Engineer: The target is a bacterial glucosyl-3-phosphoglycerate synthase: MPAAGVAAIVPAKDEVPRVVSTVAALRSLPEVELVVVVDDGSSDDTAAWAAGAGALVVRHPTNLGKAAALQTGVERLAEEEQRRGVAPFVLLFADADLEGSAAELGRLCRPVLDGAADLAVANIPRSASSHGAGRVVRLARGQIETMTGRRFEQPLNGMRAMTREAFGWASPLASGWGVEAAMLVDVVRAGGRVVEVPITLSHRATGTDLRGQLHRARQMRDVSRALVERRFRSA

The starting nanobody is: EVQLVESGGGLVQPGRSLTLSCAASGFTLSGLLSGWYRQAPGKQRELVAAIKNGKTASADSVKGRFTISRDNAKNSIYLQMNSLRPEDTALYYCAAFFSVNGRPNYWGQGTQVTVSS

The predicted pose of the binder on its target:
């Protein structure tokens, strides 16, 4: 049976009030039946504000990282699907800070809902966004191409739509910031169809300040680890 | 009895102003997330503006025009709506949220705002 619709999974940490606008924009999409926010150990009122915006909310007691938050969100969604007695939803992964730009993600869901793809990854024009360090992206492109024969323009983009089956192929998820890169490898190796979809979004820019540089270093570590793990993983 | 009661709705010309009031009884609004929501015919209920602990959020469509405030002494929240447009026509609801203690969230019955020339 076709999916029951789309469920958005939104990992969030310390995102008040941006999470409110993001949830509202996702709920405005005709394809999106529900929004699950995973509050990954916020110190502010992110969970309360997400609930007020109409999301189903699950809280982690501490920050467990993006992979854990995505897994928690899908598990909570599975409980909701069971309760409703419906076929599994298509997943839409969205960042909590998109605000009104989250309304643009409907295009991402279409190929997956239509059965044309198992995984759709957003491709955001360079002039319209700031997306991680160029070194990390080039590493991921090269390694993924070596491992799969496929080249992806934005292999680290976290805005994605996918079938529940494809999520299963990517499990267990890679740790931390490596989850996006590893997911591409896993889905392609399983014989899944992956497409890149042009999307116009605004991301919050990570500047050249010290915090931004530490973020990049952690990203490089996690992506490198995830890809090394997948290189030697038994299929 | 736990209640949220909205008032102040009505028919108004485009460009004019209204103030909506929401009074809570049976519980205290201070410290809770509370706010205004609206539902136009055939559409989903949407957040208009909300407030918690001095922080506010509002829908992009009303930013700069609508302001939420809270009066703890009157156990009330207000929505000041300026520069009203026909697309603001909706049933406006007040809500309060108890997301951490297992109590049900509360909704008012709604007050109609109609913006028409």
């Amino acid at each position: 049976m076709p999916a029951a619709g789309v469920a958005a999974i939104v990992p969030a940490k310390d995102e008040v009030p941006r999470v409110v606008s993001t949830v509202a924009a996702l709920r405005s999409l005709p394809e999106v039946e529900l929004v699950v926010v995973v509050d990954d150990g916020s110190s502010d009122d992110t969970a309360a504000w997400a609930a007020g915006a109409g999301a189903l909310v699950v809280r982690h007691p501490t920050n467990l990282g993006k992979a854990a938050a995505l897994q928690t969100g899908v598990e909570r969604l599975a409980e909701e699907e069971q309760r409703r007695g419906v076929a599994p939803f298509v997943l839409l992964f969205a960042d909590a800070d998109l605000e009104g730009s989250a309304a643009e993600l409907g295009r991402l869901c279409r190929p997956v809902l239509d059965g044309a793809a198992d995984l759709a990854v957003a491709n955001i024009p360079r002039s319209a966004s700031s997306h991680g360090a160029g070194r990390v992206v080039r590493l991921a492109r090269g390694q993924i191409e070596t491992m799969t024969g496929r080249r992806f323009e934005q292999p680290l983009n976290g805005m994605r739509a996918m079938t529940r089956e494809a999520f299963g192929w990517a499990s267990p998820l890679a740790s931390g910031w490596g989850v996006e890169a590893a997911m591409l490898v896993d889905v392609v190796r399983a014989g899944g169809r992956v497409v890149e979809v042009p999307i116009t979004l605004s991301h919050r820019a990570t500047g050249t300040d010290l915090r931004g540089q530490l973020h990049r270093a952690r990203q490089m570590r996690d992506v490198s680890r995830a890809l090394v793990e997948r290189r030697f993983r038994s299929a | 009895e736990v209640q949220l009661v909205e008032s102040g709705g009505g028919l108004v010309q485009p460009g004019r102003s209204l103030t909506l009031s929401c009074a809570a009884s049976g519980f205290t609004l201070s410290g809770l997330l509370s706010g205004w929501y609206r539902q136009a015919p055939g559409k989903q209920r949407e957040l208009v503006a909300a407030i918690k602990n001095g922080k506010t959020a509002s829908a992009d469509s009303v930013k700069g025009r609508f302001t939420i405030s809270r009066d703890n002494a009157k156990n009330s929240i207000y929505l000041q709506m300026n520069s009203l447009r026909p697309e603001d026509t909706a049933l406006y609801y007040c809500a309060a949220f108890f997301s951490v203690n297992g109590r049900p969230n509360y909704w008012g019955q709604g007050t109609q705002v109609t913006v028409s020339s």

Analyst: All structures, and all verdicts on whether a change helps or harms binding, are computed rather than measured.

Engineer: Numbering each chain sequentially, what does p.Asn53Tyr do in the binder's CDR2 loop?

Analyst: It is disfavored by the calculation. Asn53 only grazes the target's Asp45, and with tyrosine the binder cannot be placed reliably. The ring may be too bulky, though so faint a contact explains little.

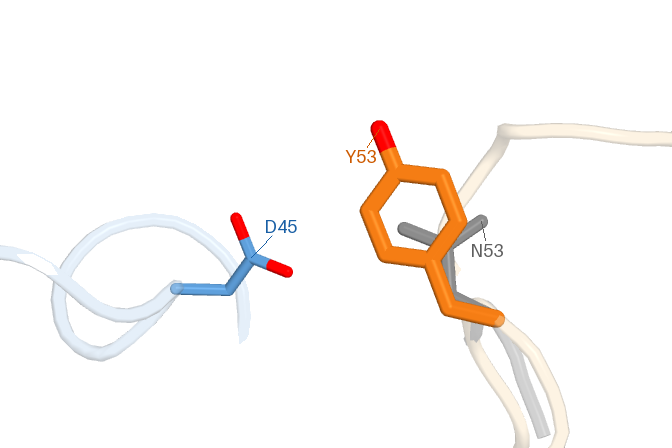
Binder p.Asn53Tyr is overlaid on the earlier pose near target Asp45, with the old side chain gray, the new one orange and the target blue. Each close-up shows one of several predicted models, with close polar atoms joined by dashes; only those that persist from model to model count as bonds in the text.

Engineer: What about p.Lys52Arg next door?

Analyst: The calculation disfavors it. The binder's Lys52 forms a salt bridge with target Asp45 and lies against Ala48 and Trp49. The mutant has no dependable pose. Arginine keeps the charge, so lysine's shape or reach probably matters too.

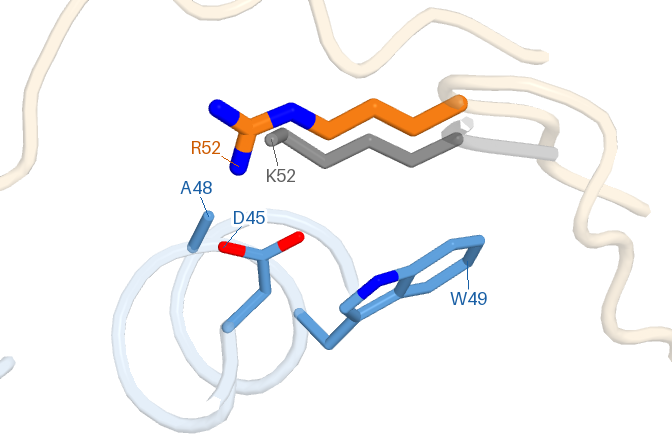
Binder p.Lys52Arg is shown with target Asp45, Ala48 and Trp49.

Engineer: And p.Leu33Ile in CDR1, together with p.Asn53His?

Analyst: The pair is disfavored. The binder's Leu33 rests on target Trp49 and its Asn53 skims target Asp45, but the mutant's placement is uncertain. Isoleucine branches nearer the backbone and might fit the ring less well, although either mutation could be responsible.

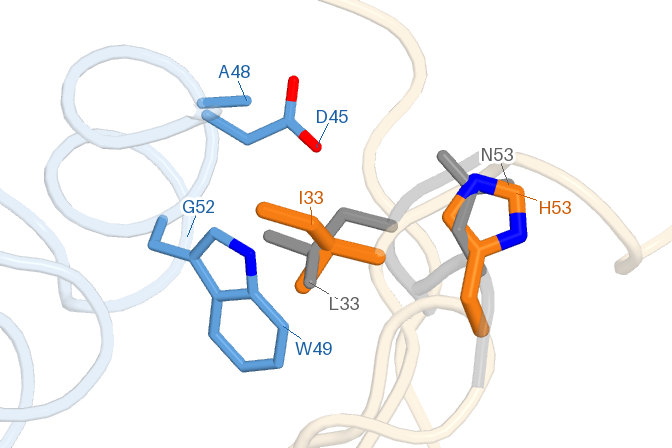
Binder p.Leu33Ile and p.Asn53His appear with target Asp45, Ala48, Trp49 and Gly52.

Engineer: How does p.Leu33Trp fare alone?

Analyst: It is disfavored, so the starting sequence remains the best design so far. Leucine's contact with target Trp49 gives way to an unresolved binding mode. A large indole may not fit against this helix, even though it is hydrophobic.

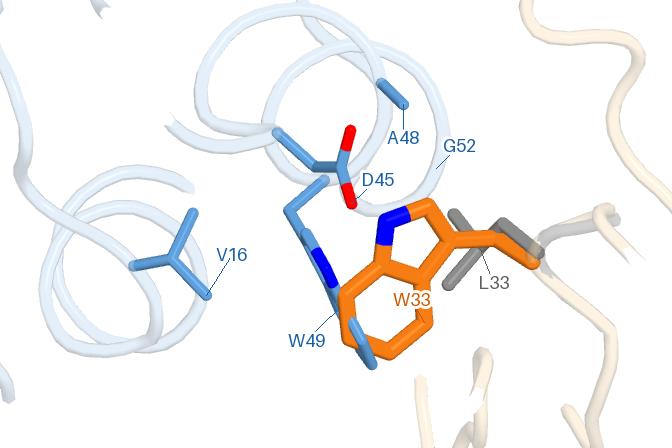
Binder p.Leu33Trp is overlaid on the earlier pose near target Ala48, Trp49 and Gly52.

Engineer: What happens with p.Pro104Ser in CDR3?

Analyst: The calculation favors it, making this the best design so far. Neither proline nor serine here contacts the target consistently, but the binder's Val100 gains contacts with target Ala47 and Ala51. Removing proline's backbone constraint plausibly lets the loop settle against these small nonpolar side chains.

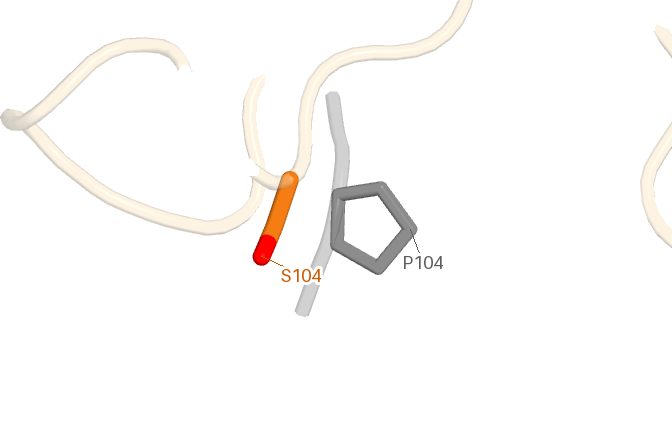
Binder p.Pro104Ser is shown with no target residue close enough to draw.

Engineer: With Ser104 carried forward, what does p.Lys52Arg do?

Analyst: It is strongly disfavored. Lysine still pairs with target Asp45 and meets Ala48 and Trp49, whereas arginine yields no trustworthy complex. The CDR3 change apparently does nothing to accommodate the broader guanidinium group.

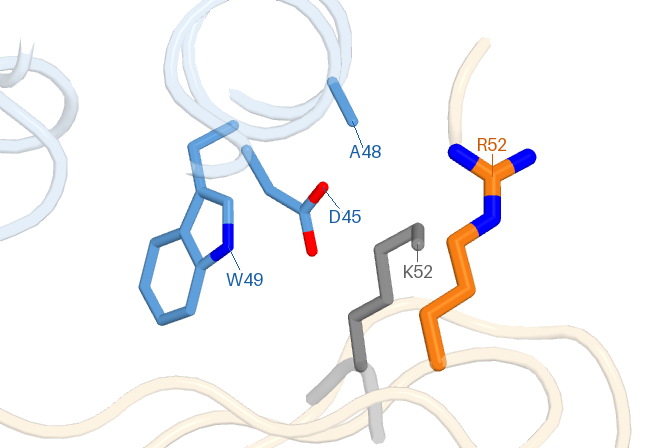
Binder p.Lys52Arg appears beside target Asp45, Ala48 and Trp49.

Engineer: How about p.Ala57Ile in CDR2?

Analyst: The calculation disfavors it heavily. The binder's Ala57 nestles against target Val20 and Trp49, and with isoleucine no clear pose emerges. A methyl group may be all that fits comfortably there.

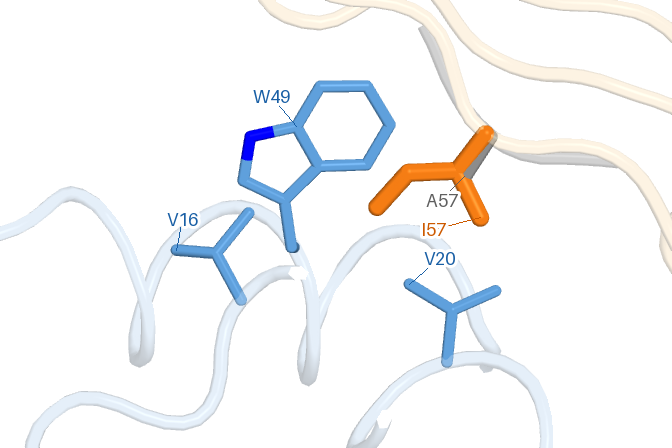
Binder p.Ala57Ile is overlaid on the earlier pose near target Val16, Val20 and Trp49.

Engineer: And p.Ala57Leu?

Analyst: This too is strongly disfavored. Alanine's fit against target Val20 and Trp49 again gives way to an uncertain placement. Moving the branch farther from the backbone brings no rescue, which points to size as the problem.

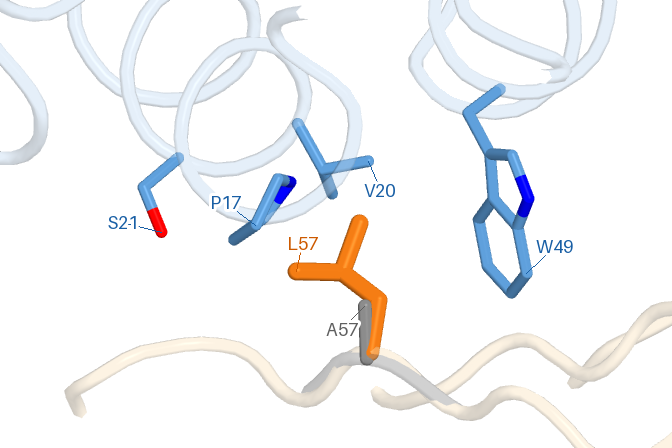
Binder p.Ala57Leu is overlaid on the earlier pose near target Pro17, Val20, Ser21 and Trp49.

Engineer: What comes of p.Lys55Tyr with p.Ser58Lys, both in CDR2?

Analyst: They are disfavored by a wide margin. Beforehand, the binder's Lys55 just brushes target Trp49, and its Ser58 brushes target Ser21. The mutant cannot be positioned with confidence, and those light contacts do not reveal why, or which mutation is at fault.

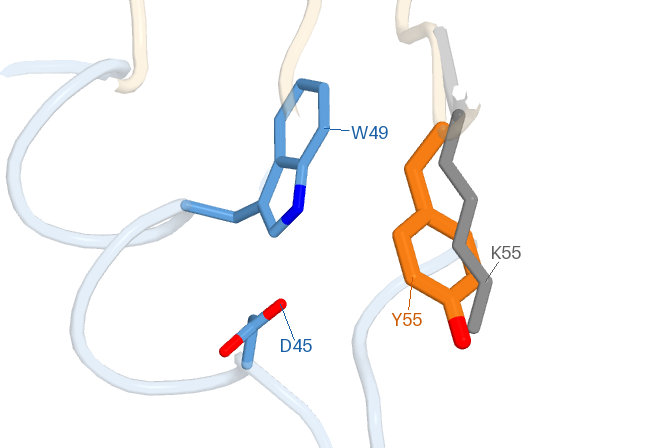
Binder p.Lys55Tyr is overlaid on the earlier pose near target Asp45 and Trp49.

Engineer: Suppose p.Lys52Arg comes with p.Arg103Gly in CDR3?

Analyst: That mutant is strongly disfavored. The binder's Arg103 has no lasting target contact, while its Lys52 holds the salt bridge to target Asp45. No reliable pose remains. Since p.Lys52Arg alone fares similarly, it could account for the result, leaving glycine's effect unknown.

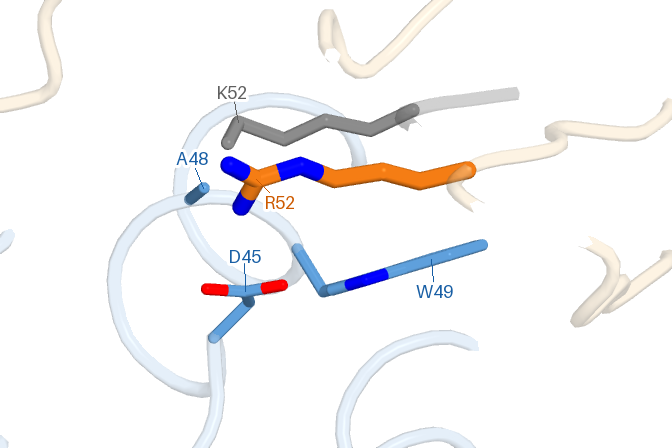
Binder p.Lys52Arg is drawn with target Asp45, Ala48 and Trp49.

Engineer: What about p.Gly54Asp with p.Lys55Arg in CDR2?

Analyst: The calculation strongly favors them, and both join Ser104 in the best design so far. Where the binder's Lys55 hardly reaches target Trp49, Arg55 lies against both Trp49 and Val16. Position 54 makes no consistent contact before or after. Elsewhere, binder Leu33 gains target Ala48 and binder Val100 gains target Arg59, while binder Leu47 loses target Val20.

Arginine's flat, charged end suits an aromatic neighbor, which may explain the gain. Aspartate could also shape the loop, however, so neither mutation earns the credit alone.

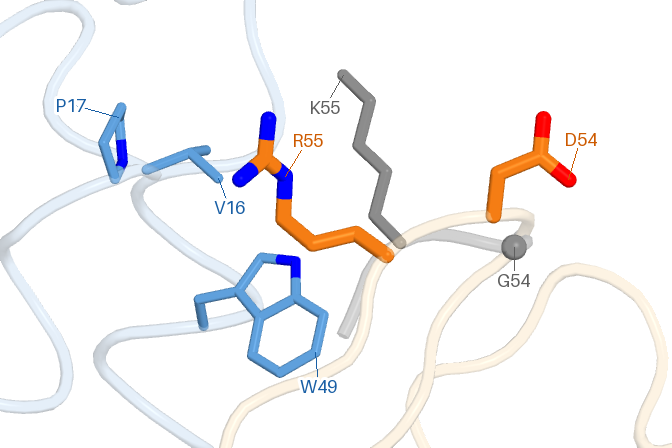
Binder p.Gly54Asp and p.Lys55Arg appear with target Val16, Pro17 and Trp49.

Engineer: And p.Asn101Asp with p.Gly102Pro in CDR3?

Analyst: This pair is favored and carried forward. The binder's Asn101 grazes target Val57, whereas Asp101 has no regular partner. Its Gly102 has none either, but Pro102 lightly meets target Leu56. These marginal changes hardly explain the improvement. Proline might steady the loop beside the target's strand, but its effect is not isolated.

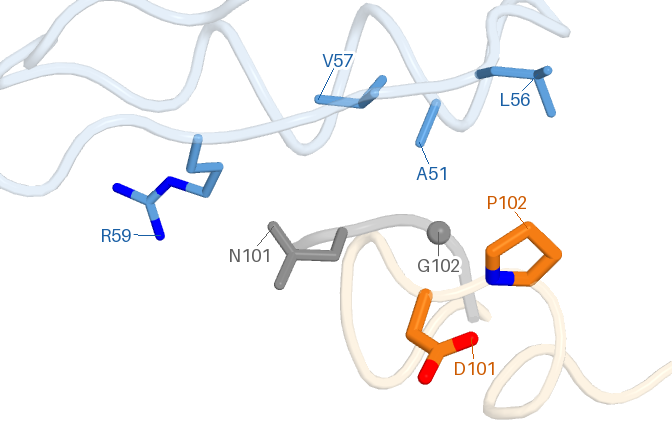
Binder p.Asn101Asp and p.Gly102Pro appear with target Ala51, Leu56, Val57 and Arg59.

Engineer: How does p.Asn53His fare alongside p.Val100Met?

Analyst: The combination is disfavored against the best design so far. Binder position 53 skims target Asp45 either way. The binder's Val100 sits against target Ala47, Ala51, Val57 and Arg59, but methionine keeps only Ala47 and Val57. Compact valine seems better suited to this junction of helix and strand, though histidine may share the blame.

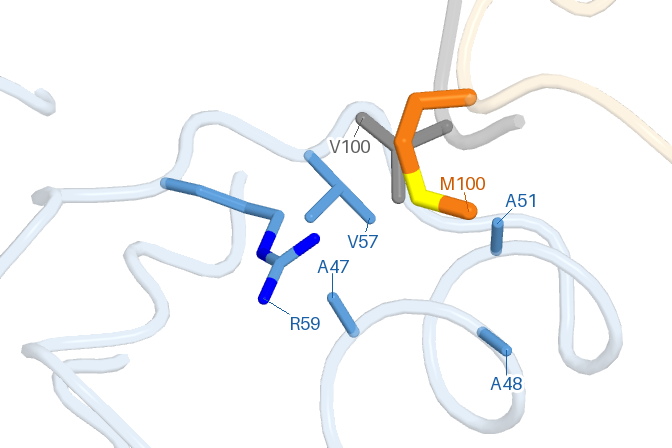
Binder p.Val100Met is shown with target Ala47, Ala48, Ala51, Val57 and Arg59.

Engineer: What of p.Lys52Val with p.Ala57Tyr?

Analyst: The calculation strongly disfavors them. Both original residues contact target Trp49, and the mutant has no convincing pose. Valine cannot form lysine's salt bridge to target Asp45, and tyrosine probably crowds the space by target Val20. Either could be costly.

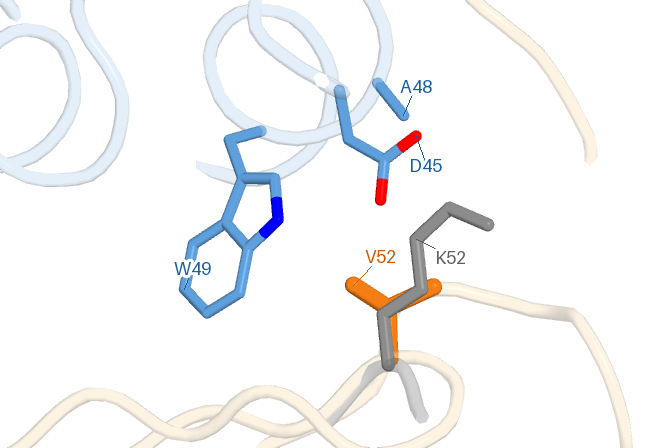
Binder p.Lys52Val is shown with target Asp45, Ala48 and Trp49.

Engineer: And p.Lys52Ile with p.Ala57Asn?

Analyst: These are heavily disfavored as well. The binder's Ile52 still meets target Trp49 but loses Ala48 and the Asp45 salt bridge. Its Asn57 keeps alanine's contacts with target Val20 and Trp49, yet puts a polar amide on a nonpolar surface. A hydrogen bond from binder Gln44 to target Arg27 also disappears. The lost charge pairing is a likely cause, but cannot be separated from the rest.

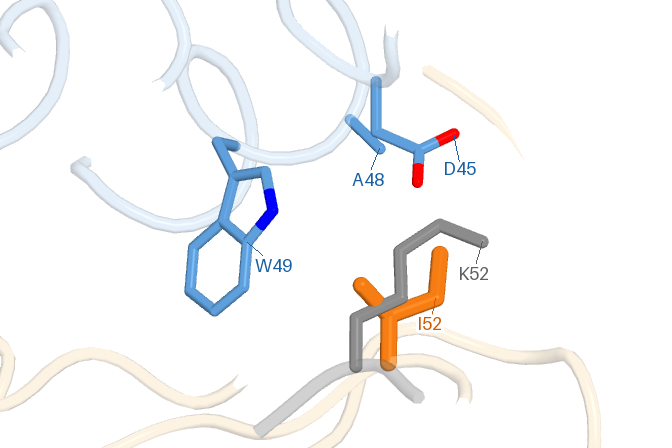
Binder p.Lys52Ile appears beside target Asp45, Ala48 and Trp49.

Engineer: What does p.Ala50Arg do in CDR2?

Analyst: It is strongly disfavored by the calculation. The binder's Ala50 tucks against target Trp49, and arginine leaves the binding mode unresolved. A long, charged side chain probably lacks room here, although position 55 accepts one beside the same ring.

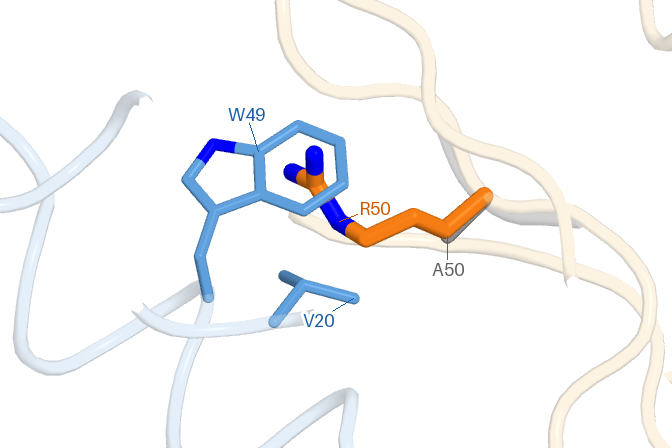
Binder p.Ala50Arg is overlaid on the earlier pose near target Val20 and Trp49.

Engineer: Which design is best overall?

Analyst: The one carrying p.Gly54Asp, p.Lys55Arg, p.Asn101Asp, p.Gly102Pro and p.Pro104Ser. It is strongly favored over the start, and its interface is predicted with confidence: EVQLVESGGGLVQPGRSLTLSCAASGFTLSGLLSGWYRQAPGKQRELVAAIKNDRTASADSVKGRFTISRDNAKNSIYLQMNSLRPEDTALYYCAAFFSVDPRSNYWGQGTQVTVSS

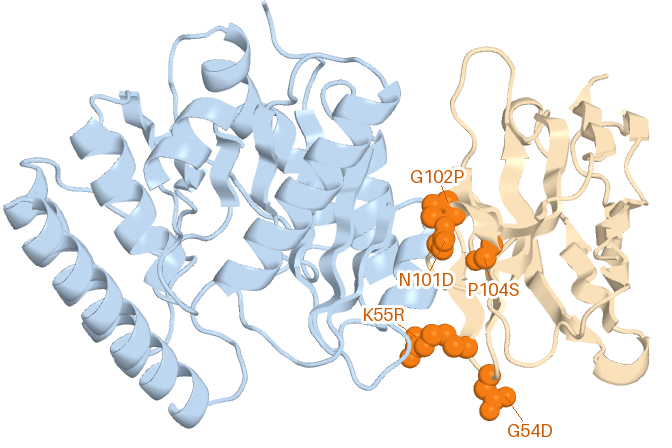
The final complex shows the target in pale blue and the binder in pale orange, with side chains that differ from the start as orange spheres.

Engineer: So what does this target want from a binder?

Analyst: The predictions favor surrounding the target's Trp49 with the binder's Leu33, small alanines at 50 and 57, and Lys52, which also pairs with target Asp45. Binder Arg55, introduced with Asp54, extends that patch to target Val16.

In CDR3, they favor compact Val100 against the target's helix and strand, with Ser104 and the Asp101 and Pro102 pair probably helping indirectly. The binder's Phe97 covers target Ala51 and Gly52. Framework Tyr37 hydrogen-bonds to the backbone of target Gly52, and framework Gln44 and Arg45 bond to target Arg27, though no mutant tests these framework residues or Phe97.

The predictions argue against enlarging binder positions 50 and 57, putting tryptophan at 33 or tyrosine at 53, and replacing Lys52, even with another positive residue.